# Shaping a nanobody against undecaprenyl-diphosphate synthase

Target sequence: MDGNGRWAKARHISRTLGHRKGVESAREIISACQRFNIKVLTLFAFGMENWKRPSKEVRNLFRLFYLVLRKDIARIHQDNIRLRIIGDRTIFAPALINAISDAEAMTAHNTGLVLNIAVNYSGRWDLLQAVRKVCHTHQANAMEITEAAFTEHLCLHALPEPDLFIRTGGVQRISNFMLWELAYTEFFFTPTLWPDFTSDELAGALASYAKCERRFGLTGDQLG

Starting nanobody: QVQLVESGGGLVQAGDSLRLSCAASGLTLSDYEMGWFRQAPGREREFVASISWSTGTTYGTDSVKGRFAISRDNAKNTMYLQMNSLKPEDTAVYYCAAWRVKDDYGIVDYWGQGTQVTVSS

Predicted complex (target, then binder):
Amino acid sequence: MDGNGRWAKARHISRTLGHRKGVESAREIISACQRFNIKVLTLFAFGMENWKRPSKEVRNLFRLFYLVLRKDIARIHQDNIRLRIIGDRTIFAPALINAISDAEAMTAHNTGLVLNIAVNYSGRWDLLQAVRKVCHTHQANAMEITEAAFTEHLCLHALPEPDLFIRTGGVQRISNFMLWELAYTEFFFTPTLWPDFTSDELAGALASYAKCERRFGLTGDQLG
Amino acid sequence: QVQLVESGGGLVQAGDSLRLSCAASGLTLSDYEMGWFRQAPGREREFVASISWSTGTTYGTDSVKGRFAISRDNAKNTMYLQMNSLKPEDTAVYYCAAWRVKDDYGIVDYWGQGTQVTVSS
Repeated sequence: MDGNGRWAKARHISRTLGHRKGVESAREIISACQRFNIKVLTLFAFGMENWKRPSKEVRNLFRLFYLVLRKDIARIHQDNIRLRIIGDRTIFAPALINAISDAEAMTAHNTGLVLNIAVNYSGRWDLLQAVRKVCHTHQANAMEITEAAFTEHLCLHALPEPDLFIRTGGVQRISNFMLWELAYTEFFFTPTLWPDFTSDELAGALASYAKCERRFGLTGDQLG
Repeated sequence: QVQLVESGGGLVQAGDSLRLSCAASGLTLSDYEMGWFRQAPGREREFVASISWSTGTTYGTDSVKGRFAISRDNAKNTMYLQMNSLKPEDTAVYYCAAWRVKDDYGIVDYWGQGTQVTVSS
């Protein structure tokens, strides 16, 4: 979800309004994923590098996140979406901790789209926190740590690895999003800024993915 | 310069009591909530209890309800955590924290350095 600030600057409006437009695009894409029968959607909402932004902008982003979470959770639940918030929660104040916990608990048994929102997340942080957890459980013998034991501690461990990674905003890099999970993922890069990323843009990315799958002869049964 | 300085940690036996203190400087505390977080070995830091500085309203997690009490002394700009009936699972580094209530949802603004509490069986 890249390009909200640039989108606002190009239109001579505040960065805050650009971020609000980014939220509207997220809502459209969530709805489109349901129509397209997508099983898992993961949105990168706030990376750990984003702490270098002006403190007022960061505070407004977290305020917006808190308000959107509270506003939308009832509709997310009604739509049978299972919501998960991934990232480093150790810096959150109680109001945000409680809002996240309540939202996850409300939707925990939903069987539709699994929606992951990454907040204060980075791929390097996820790897390091998983290392710390696995070393704690395997105190005496690091040589017995298996891939399965390690991946059990990743934020997304119980979900299928992503099939398609979409990057908006005209850059061709991972930007410290998921690292371990992307090993076999198809990448789709677009110059489109996130507030302008529509369900039609998503459909184009899915069509591009379908061509790659057919080219390599894979079937949905082999992937699923 | 904002400083939060914890004190009062130590080694105690199960069933004992301990009182932690957090002295705050460089803040106008009426705009803040303050609280305690803890981090046990191999676990993530977790919230324990908080107090609104302006109202004195308190909140604590279920795991410590009835055993831990948070309070404040406005004149000394000091927050306290009274820990009673301590259990080995309360062993952790305890951090003092402060965050703004108005216009700043969801993140902690200031942390102390932490004080070790060890509860032996």

The target is ditrans,polycis-undecaprenyl-diphosphate synthase from Pseudomonadota, and the binder is a 121-residue nanobody. Every structure and binding effect here is inferred by computation, not observed in an experiment. Residues are numbered sequentially along each chain, without an antibody numbering scheme.

The site on the target combines the hydrophobic and aromatic helix residues W51, V58, F62 and Y66 with two positive charges, R59 and R63. Alongside them, a loop from T90 to A93 leads into a helix at P94, A95 and L96.

The starting nanobody engages mostly through CDR3, its third binding loop. Its G106 and V108 form backbone-to-backbone hydrogen bonds with target A93 and I91, respectively. Its I107 rests against target W51 and F62, W99 covers target A93 and P94, and D109 makes a salt bridge with target R59. From the framework, E44 pairs with target K133, R45 meets target T90, and F47 lies against target P94.

Each step makes substitutions in the working design, the best nanobody so far.

## 1. D103L/Y105W/G106K

With D103L/Y105W/G106K in CDR3, the nanobody is predicted to bind more weakly, so the starting design stays. Originally, D103 grazes target R63, Y105 grazes target F62, R63 and Y66, and G106 bonds to target A93. The variant has no reliable pose. Lysine may fit poorly where glycine brings two backbones together, but any of the substitutions could be responsible.

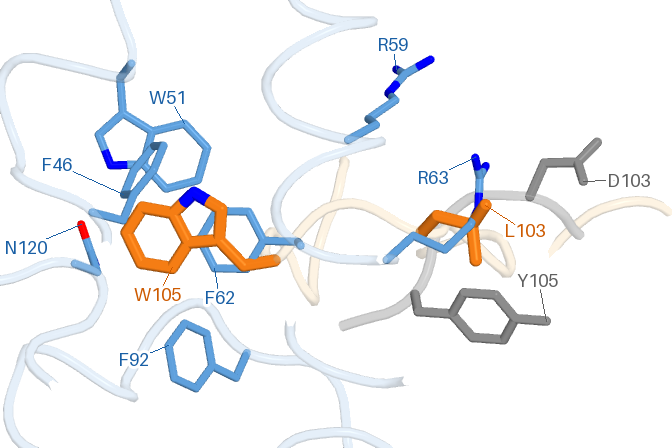
Y105W/D103L overlaid on the earlier pose, with old side chains in gray, new ones in orange and target residues, including R59, F62 and R63, in blue. Throughout, dashed lines are the polar contacts of just the one model drawn; the discussion ignores those that don't recur across predictions.

## 2. T58A/D103H/I107P

T58A/D103H/I107P leaves predicted binding about the same and is not kept. Binder position 58, in CDR2, has no stable contact either way. H103 settles against target R59, and P107 touches target W51 and F62 as isoleucine did, which suggests that this patch accepts more than one nonpolar shape. Framework E44 adds contacts with target T90 and K133, to no net benefit.

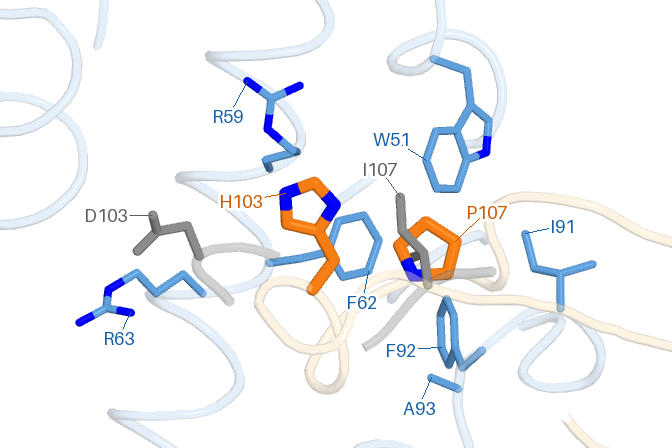
I107P/D103H beside target W51, R59, F62 and R63.

## 3. D104H/D109W

D104H/D109W is predicted to impair binding and is set aside. Binder D104 only brushes target R63, but D109 holds a salt bridge with target R59 that tryptophan cannot make. Removing two negative charges near these arginines is a plausible cost, although the variant cannot be placed with confidence.

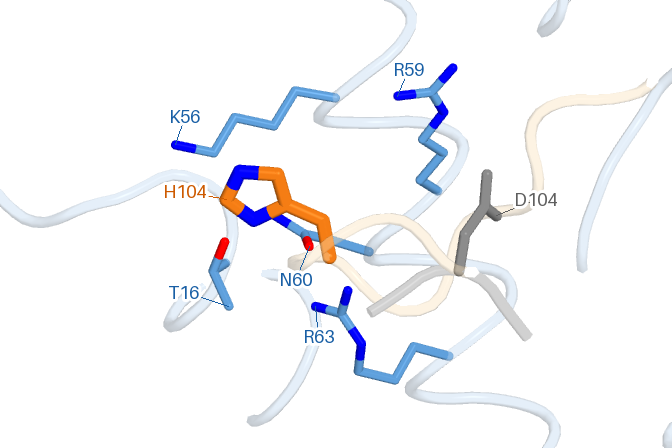
D104H overlaid on the earlier pose, near target K56, R59, N60 and R63.

## 4. D103L/V108S

The modelled interaction gets weaker with D103L/V108S, and the starting design remains. Leucine removes a negative charge near target R63. Serine could in principle keep V108's backbone bond to target I91, but it is less inclined than valine to hold an extended backbone. With no dependable pose, both explanations are tentative.

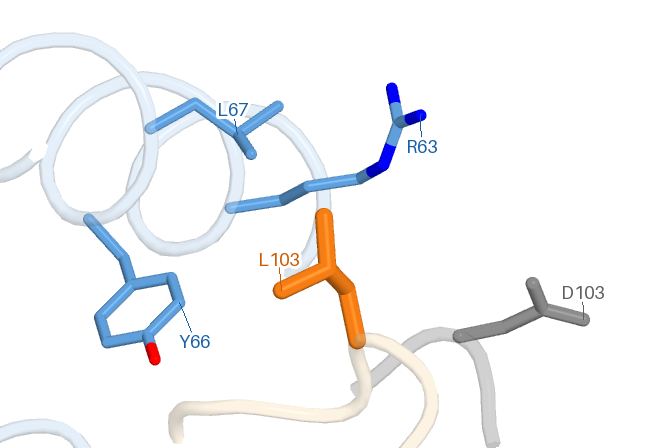
D103L with target R63, Y66 and L67.

## 5. Y105I/G106L

The Y105I/G106L variant is predicted to bind more weakly and is dropped. It replaces a lightly engaged tyrosine and the glycine bonded to target A93, and its own contacts are uncertain. As in step 1, a large side chain at binder position 106 may obstruct the backbone pairing, though position 105 changes both times too.

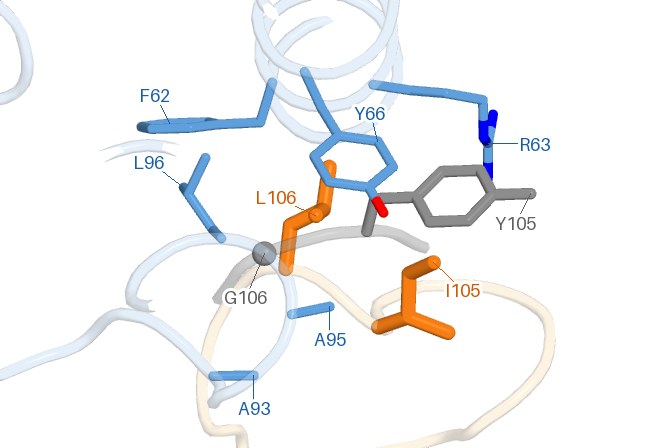
G106L/Y105I among target F62, R63, Y66, A93 and L96.

## 6. Y105M/I107F

Y105M/I107F is predicted to improve binding greatly, and this becomes the working design. Where tyrosine only skimmed the surface, M105 lies against target R63 and Y66. F107 keeps isoleucine's contacts with target W51 and F62 and extends to V58, R59 and I91. In CDR2, binder Y59 also gains a hydrogen bond to target N98.

The broad phenyl ring probably fills the hydrophobic patch more completely, while flexible methionine can follow the arginine's stalk and the tyrosine's ring. The two substitutions arrive together, so their contributions cannot be separated.

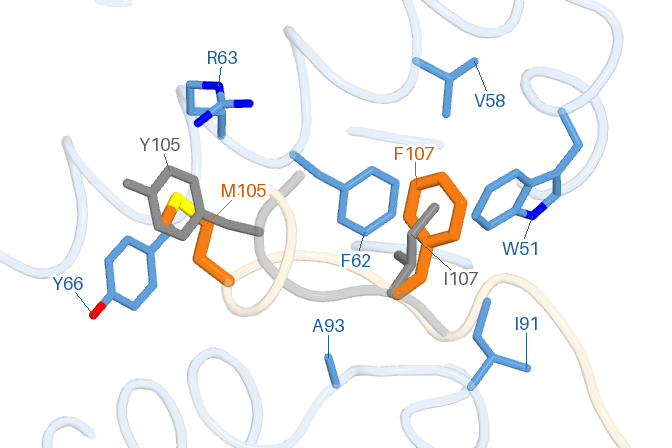
I107F/Y105M with target W51, V58, F62, R63, Y66 and I91.

## 7. R100S/D103R/D104Q

After R100S/D103R/D104Q, the modelled interaction is weaker, so the step 6 design stays. In that design, D103 forms salt bridges with target R59 and R63, and D104 pairs its backbone with target A95.

Serine removes binder R100's positive charge from beside target R59, but R103 puts another there at the expense of the salt bridges, which is probably a poor exchange. Q104 now leans on target R59, and binder Y59 loses its bond to target N98.

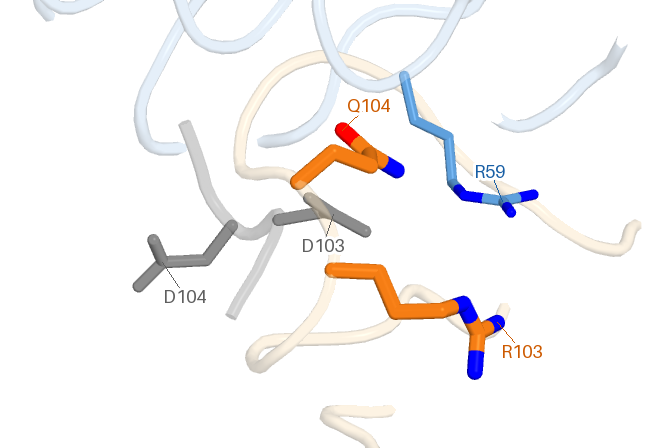
D103R/D104Q near target R59, with the old binder overlaid on the new pose.

## 8. W99F/D104M

W99F/D104M is predicted to impair binding severely and is discarded. Before the change, W99 covers target A93 and P94, and D104 bonds to the backbone of target A95. A smaller ring may cover the proline less well, but no trustworthy pose emerges to distinguish this from an effect of the methionine.

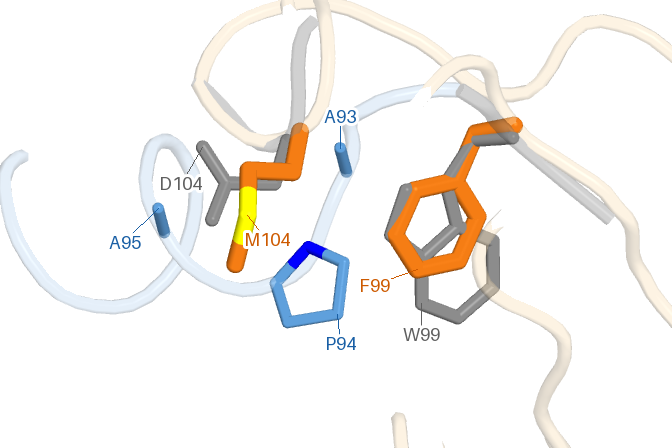
D104M/W99F beside target A93, P94 and A95.

## 9. D103G/V108K

Carrying D103G/V108K, the nanobody is predicted to bind much more weakly, and the working design is unchanged. Glycine cannot make D103's salt bridges with target R59 and R63, and it may loosen the loop. Lysine introduces a long, charged side chain where the binder's backbone meets nonpolar target I91. Either could hurt, but the variant's placement is unresolved.

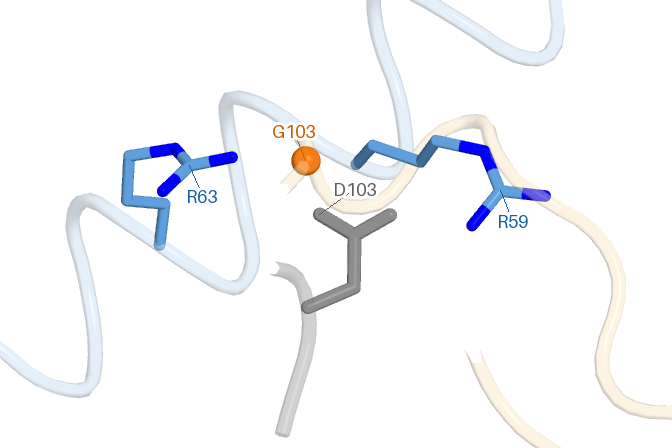
D103G overlaid on the earlier pose, with target R59 and R63.

## 10. Y59W/D104V/D109E

The modelled interaction becomes far weaker with Y59W/D104V/D109E, so none is kept. Binder W59 loses tyrosine's hydrogen bond to target N98. V104 gives up the backbone bond to target A95 and only grazes that area. E109 retains a negative charge yet loses the salt bridge with target R59, which suggests that side-chain length matters here as well as charge.

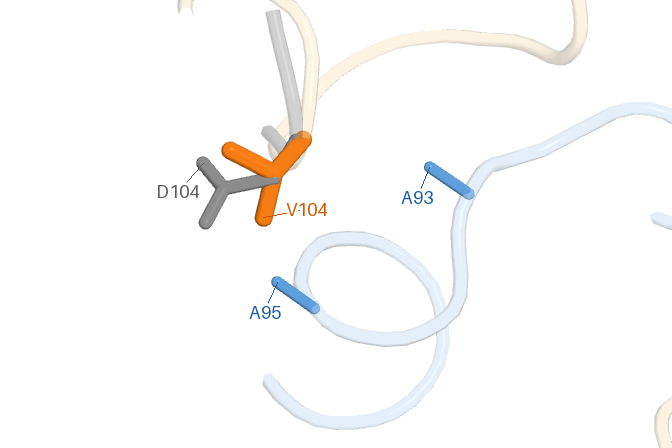
D104V next to target A93 and A95.

## 11. D104Y/M105A

The D104Y/M105A variant is predicted to bind more tightly and becomes the working design. Aspartate offered a backbone bond to target A95, whereas Y104 rests against target Y66, A93 and A95 and hydrogen-bonds to the backbone of A95 and L96. A105 trades methionine's contacts with target R63 and Y66 for target R59.

Elsewhere, binder Y59 meets target P94, and binder V108 and W111 close against target I91. Tyrosine's ability to both pack and hydrogen-bond may suit the start of this helix, though its effect is not isolated.

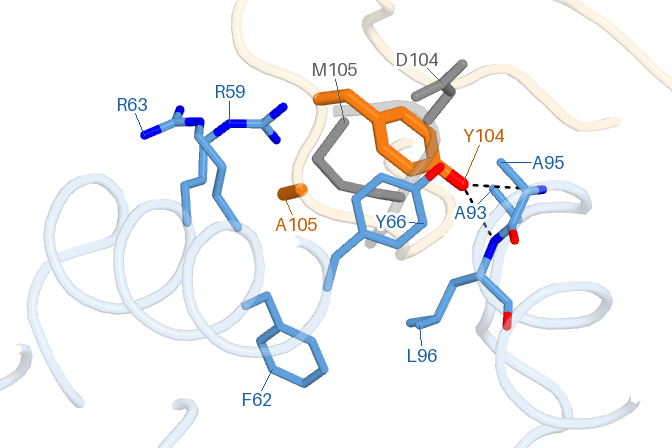
D104Y/M105A with target R59, Y66, A93, A95 and L96, the old binder overlaid on the new pose.

## 12. A105Y/F107I

A105Y/F107I, which restores two starting residues, is predicted to impair binding sharply and is rejected. Y105 reaches target R63 as well as R59. I107 keeps target W51 and F62 and touches F92, but lets go of V58 and R59. Binder Y59 loses target P94 and N98, and binder E44 loses target T90. The result mirrors step 6 and is consistent with a preference for phenylalanine at 107.

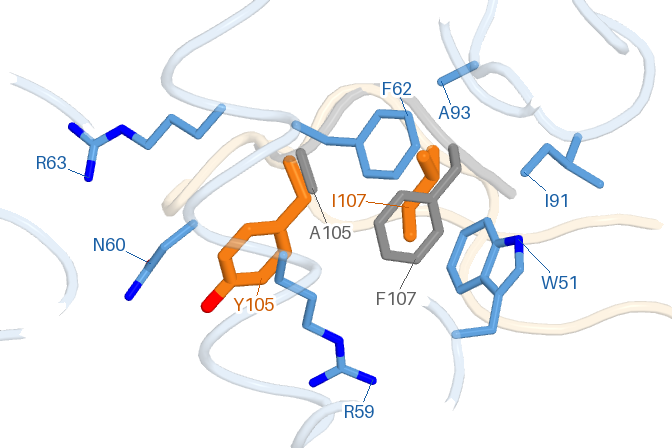
F107I/A105Y among target W51, R59, F62 and R63.

## 13. D103G/A105Y

With D103G/A105Y, the modelled interaction gets much weaker, and the step 11 design stays. D103 is only lightly engaged in that design, and G103 gains a backbone hydrogen bond to target R63. However, Y105 gives up alanine's contact with target R59 and merely brushes target L96. Binder Y104 loses target A93, and binder Y59 loses target P94 and N98.

Tyrosine at 105 features in both this step and the previous one, so its rigid bulk may unsettle neighboring contacts.

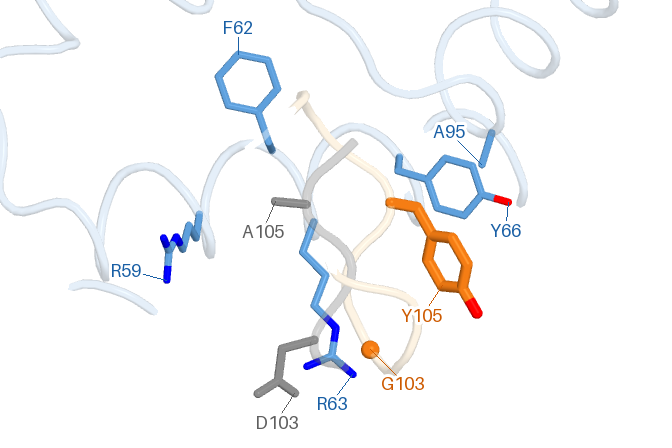
A105Y/D103G with target R59, F62, R63, Y66 and A95.

## 14. S50P/G106S

S50P/G106S is predicted to weaken binding and is not carried forward. In CDR2, proline loses serine's faint contact with target P94. S106 preserves the backbone bond to target A93 and adds contact with target F62, while binder D103 and A105 gain target R59 and Y66, respectively.

Against these gains, binder Y59 loses target P94 and N98, and Y104 loses target A93. Proline may distort CDR2, or even a small side chain at 106 may shift CDR3.

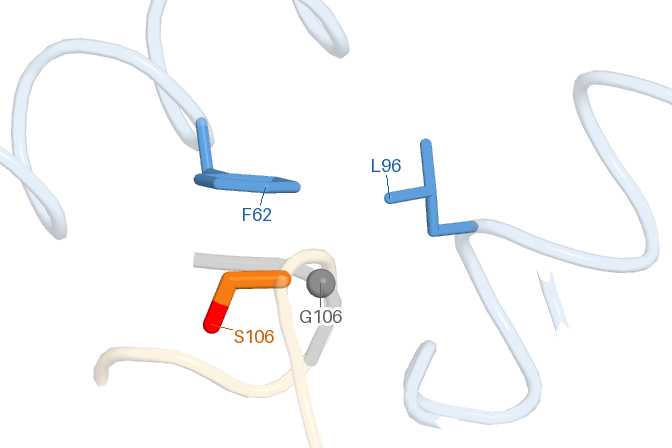
G106S beside target F62 and L96.

## 15. Y104V/F107Y

A nanobody with Y104V/F107Y is predicted to bind more weakly, leaving the working design in place. V104 only skims target A93, A95 and L96, without tyrosine's hydrogen bonds. Y107 keeps all of phenylalanine's partners and adds target I91. Binder D103 gains a salt bridge with target R59, while binder Y59 leaves target P94. The contacts point toward position 104, although burying a hydroxyl at 107 could also be costly.

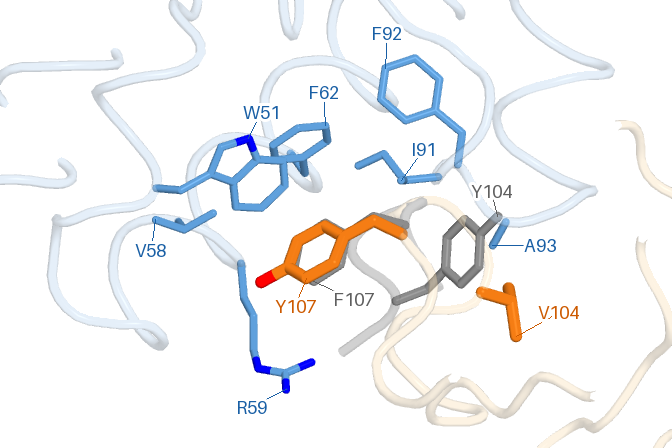
F107Y/Y104V with target W51, V58, R59, F62, I91 and A93.

## 16. E33Y/S52R/A105M

The modelled interaction gets stronger with E33Y/S52R/A105M, and all three enter the working design. M105 exchanges alanine's contact with target R59 for target R63 and Y66, its partners from step 6. Binder F37 gains target P94, K102's backbone bonds to target R63, and D103 settles against target R59. Binder E44's salt bridge with target K133 disappears, as do binder Y59's contacts with target P94 and N98.

Methionine offers the most direct explanation. Binder positions 33 in CDR1 and 52 in CDR2 have no lasting target contact before or after, so the contacts do not explain any part they play.

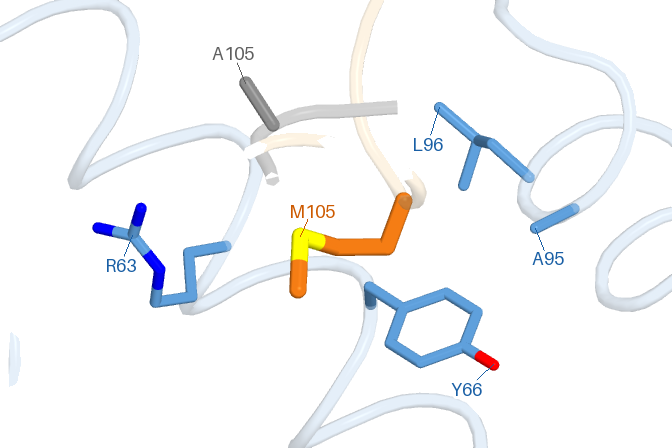
A105M near target R63, Y66, A95 and L96, with the old binder overlaid on the new pose.

## 17. R100Y/Y104K/V108T

R100Y/Y104K/V108T is predicted to impair binding greatly and is not adopted. Y100 removes a positive charge near target R59, and T108 keeps its backbone pairing with target I91 while adding a hydrogen bond there. Binder E44 also regains target K133.

However, K104 only grazes the surface around target A95, where tyrosine sat. Binder M105 shifts from target R63 to A95, and K102 loses its bond to target R63. The added polar contacts apparently cannot make up for this disruption.

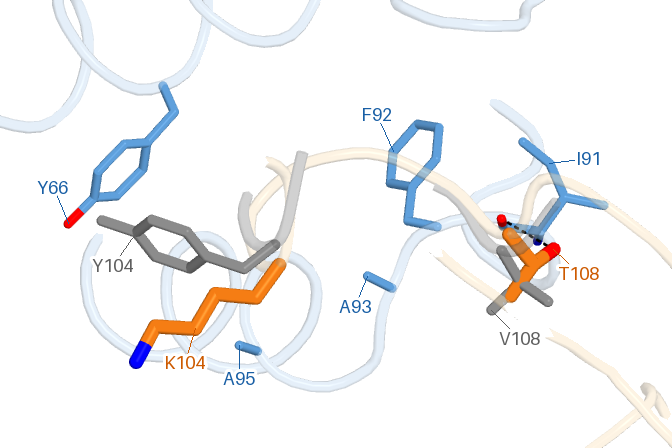
V108T/Y104K with target Y66, I91, F92, A93 and A95.

## What this target wants from a binder

The best design comes from step 16. It carries E33Y/S52R/D104Y/Y105M/I107F, has a confidently modelled interface, and is predicted to bind much more tightly than the start.

Final nanobody: QVQLVESGGGLVQAGDSLRLSCAASGLTLSDYYMGWFRQAPGREREFVASIRWSTGTTYGTDSVKGRFAISRDNAKNTMYLQMNSLKPEDTAVYYCAAWRVKDYMGFVDYWGQGTQVTVSS

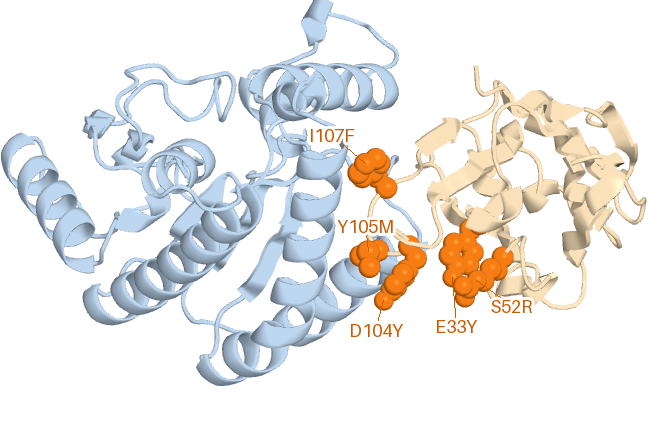
The final complex, with the target in pale blue, the binder in pale orange and side chains that differ from the start as orange spheres.

Every step changes several residues, so preferences at single positions are inferences. The predictions favor phenylalanine at binder position 107, spanning target W51, V58, R59, F62 and I91. On either side, they favor glycine at 106 and valine at 108, whose backbones pair with target A93 and I91.

Around that center, they favor tyrosine at binder 104 against target A95, and flexible methionine at 105 across target R63 and Y66, with alanine also workable. The binder's aromatic F37, F47 and W99 gather around target P94. Its short, acidic D103 and D109 both pair with target R59, and D103 reaches R63 too.

The predictions discourage combinations that replace binder W99, G106, V108 or D109, reverse the charge at 103, put valine or lysine at 104, or place a large aromatic at 105. They tend to reward a CDR3 that fits as a whole, since a new contact often fails to help when its neighbors lose theirs.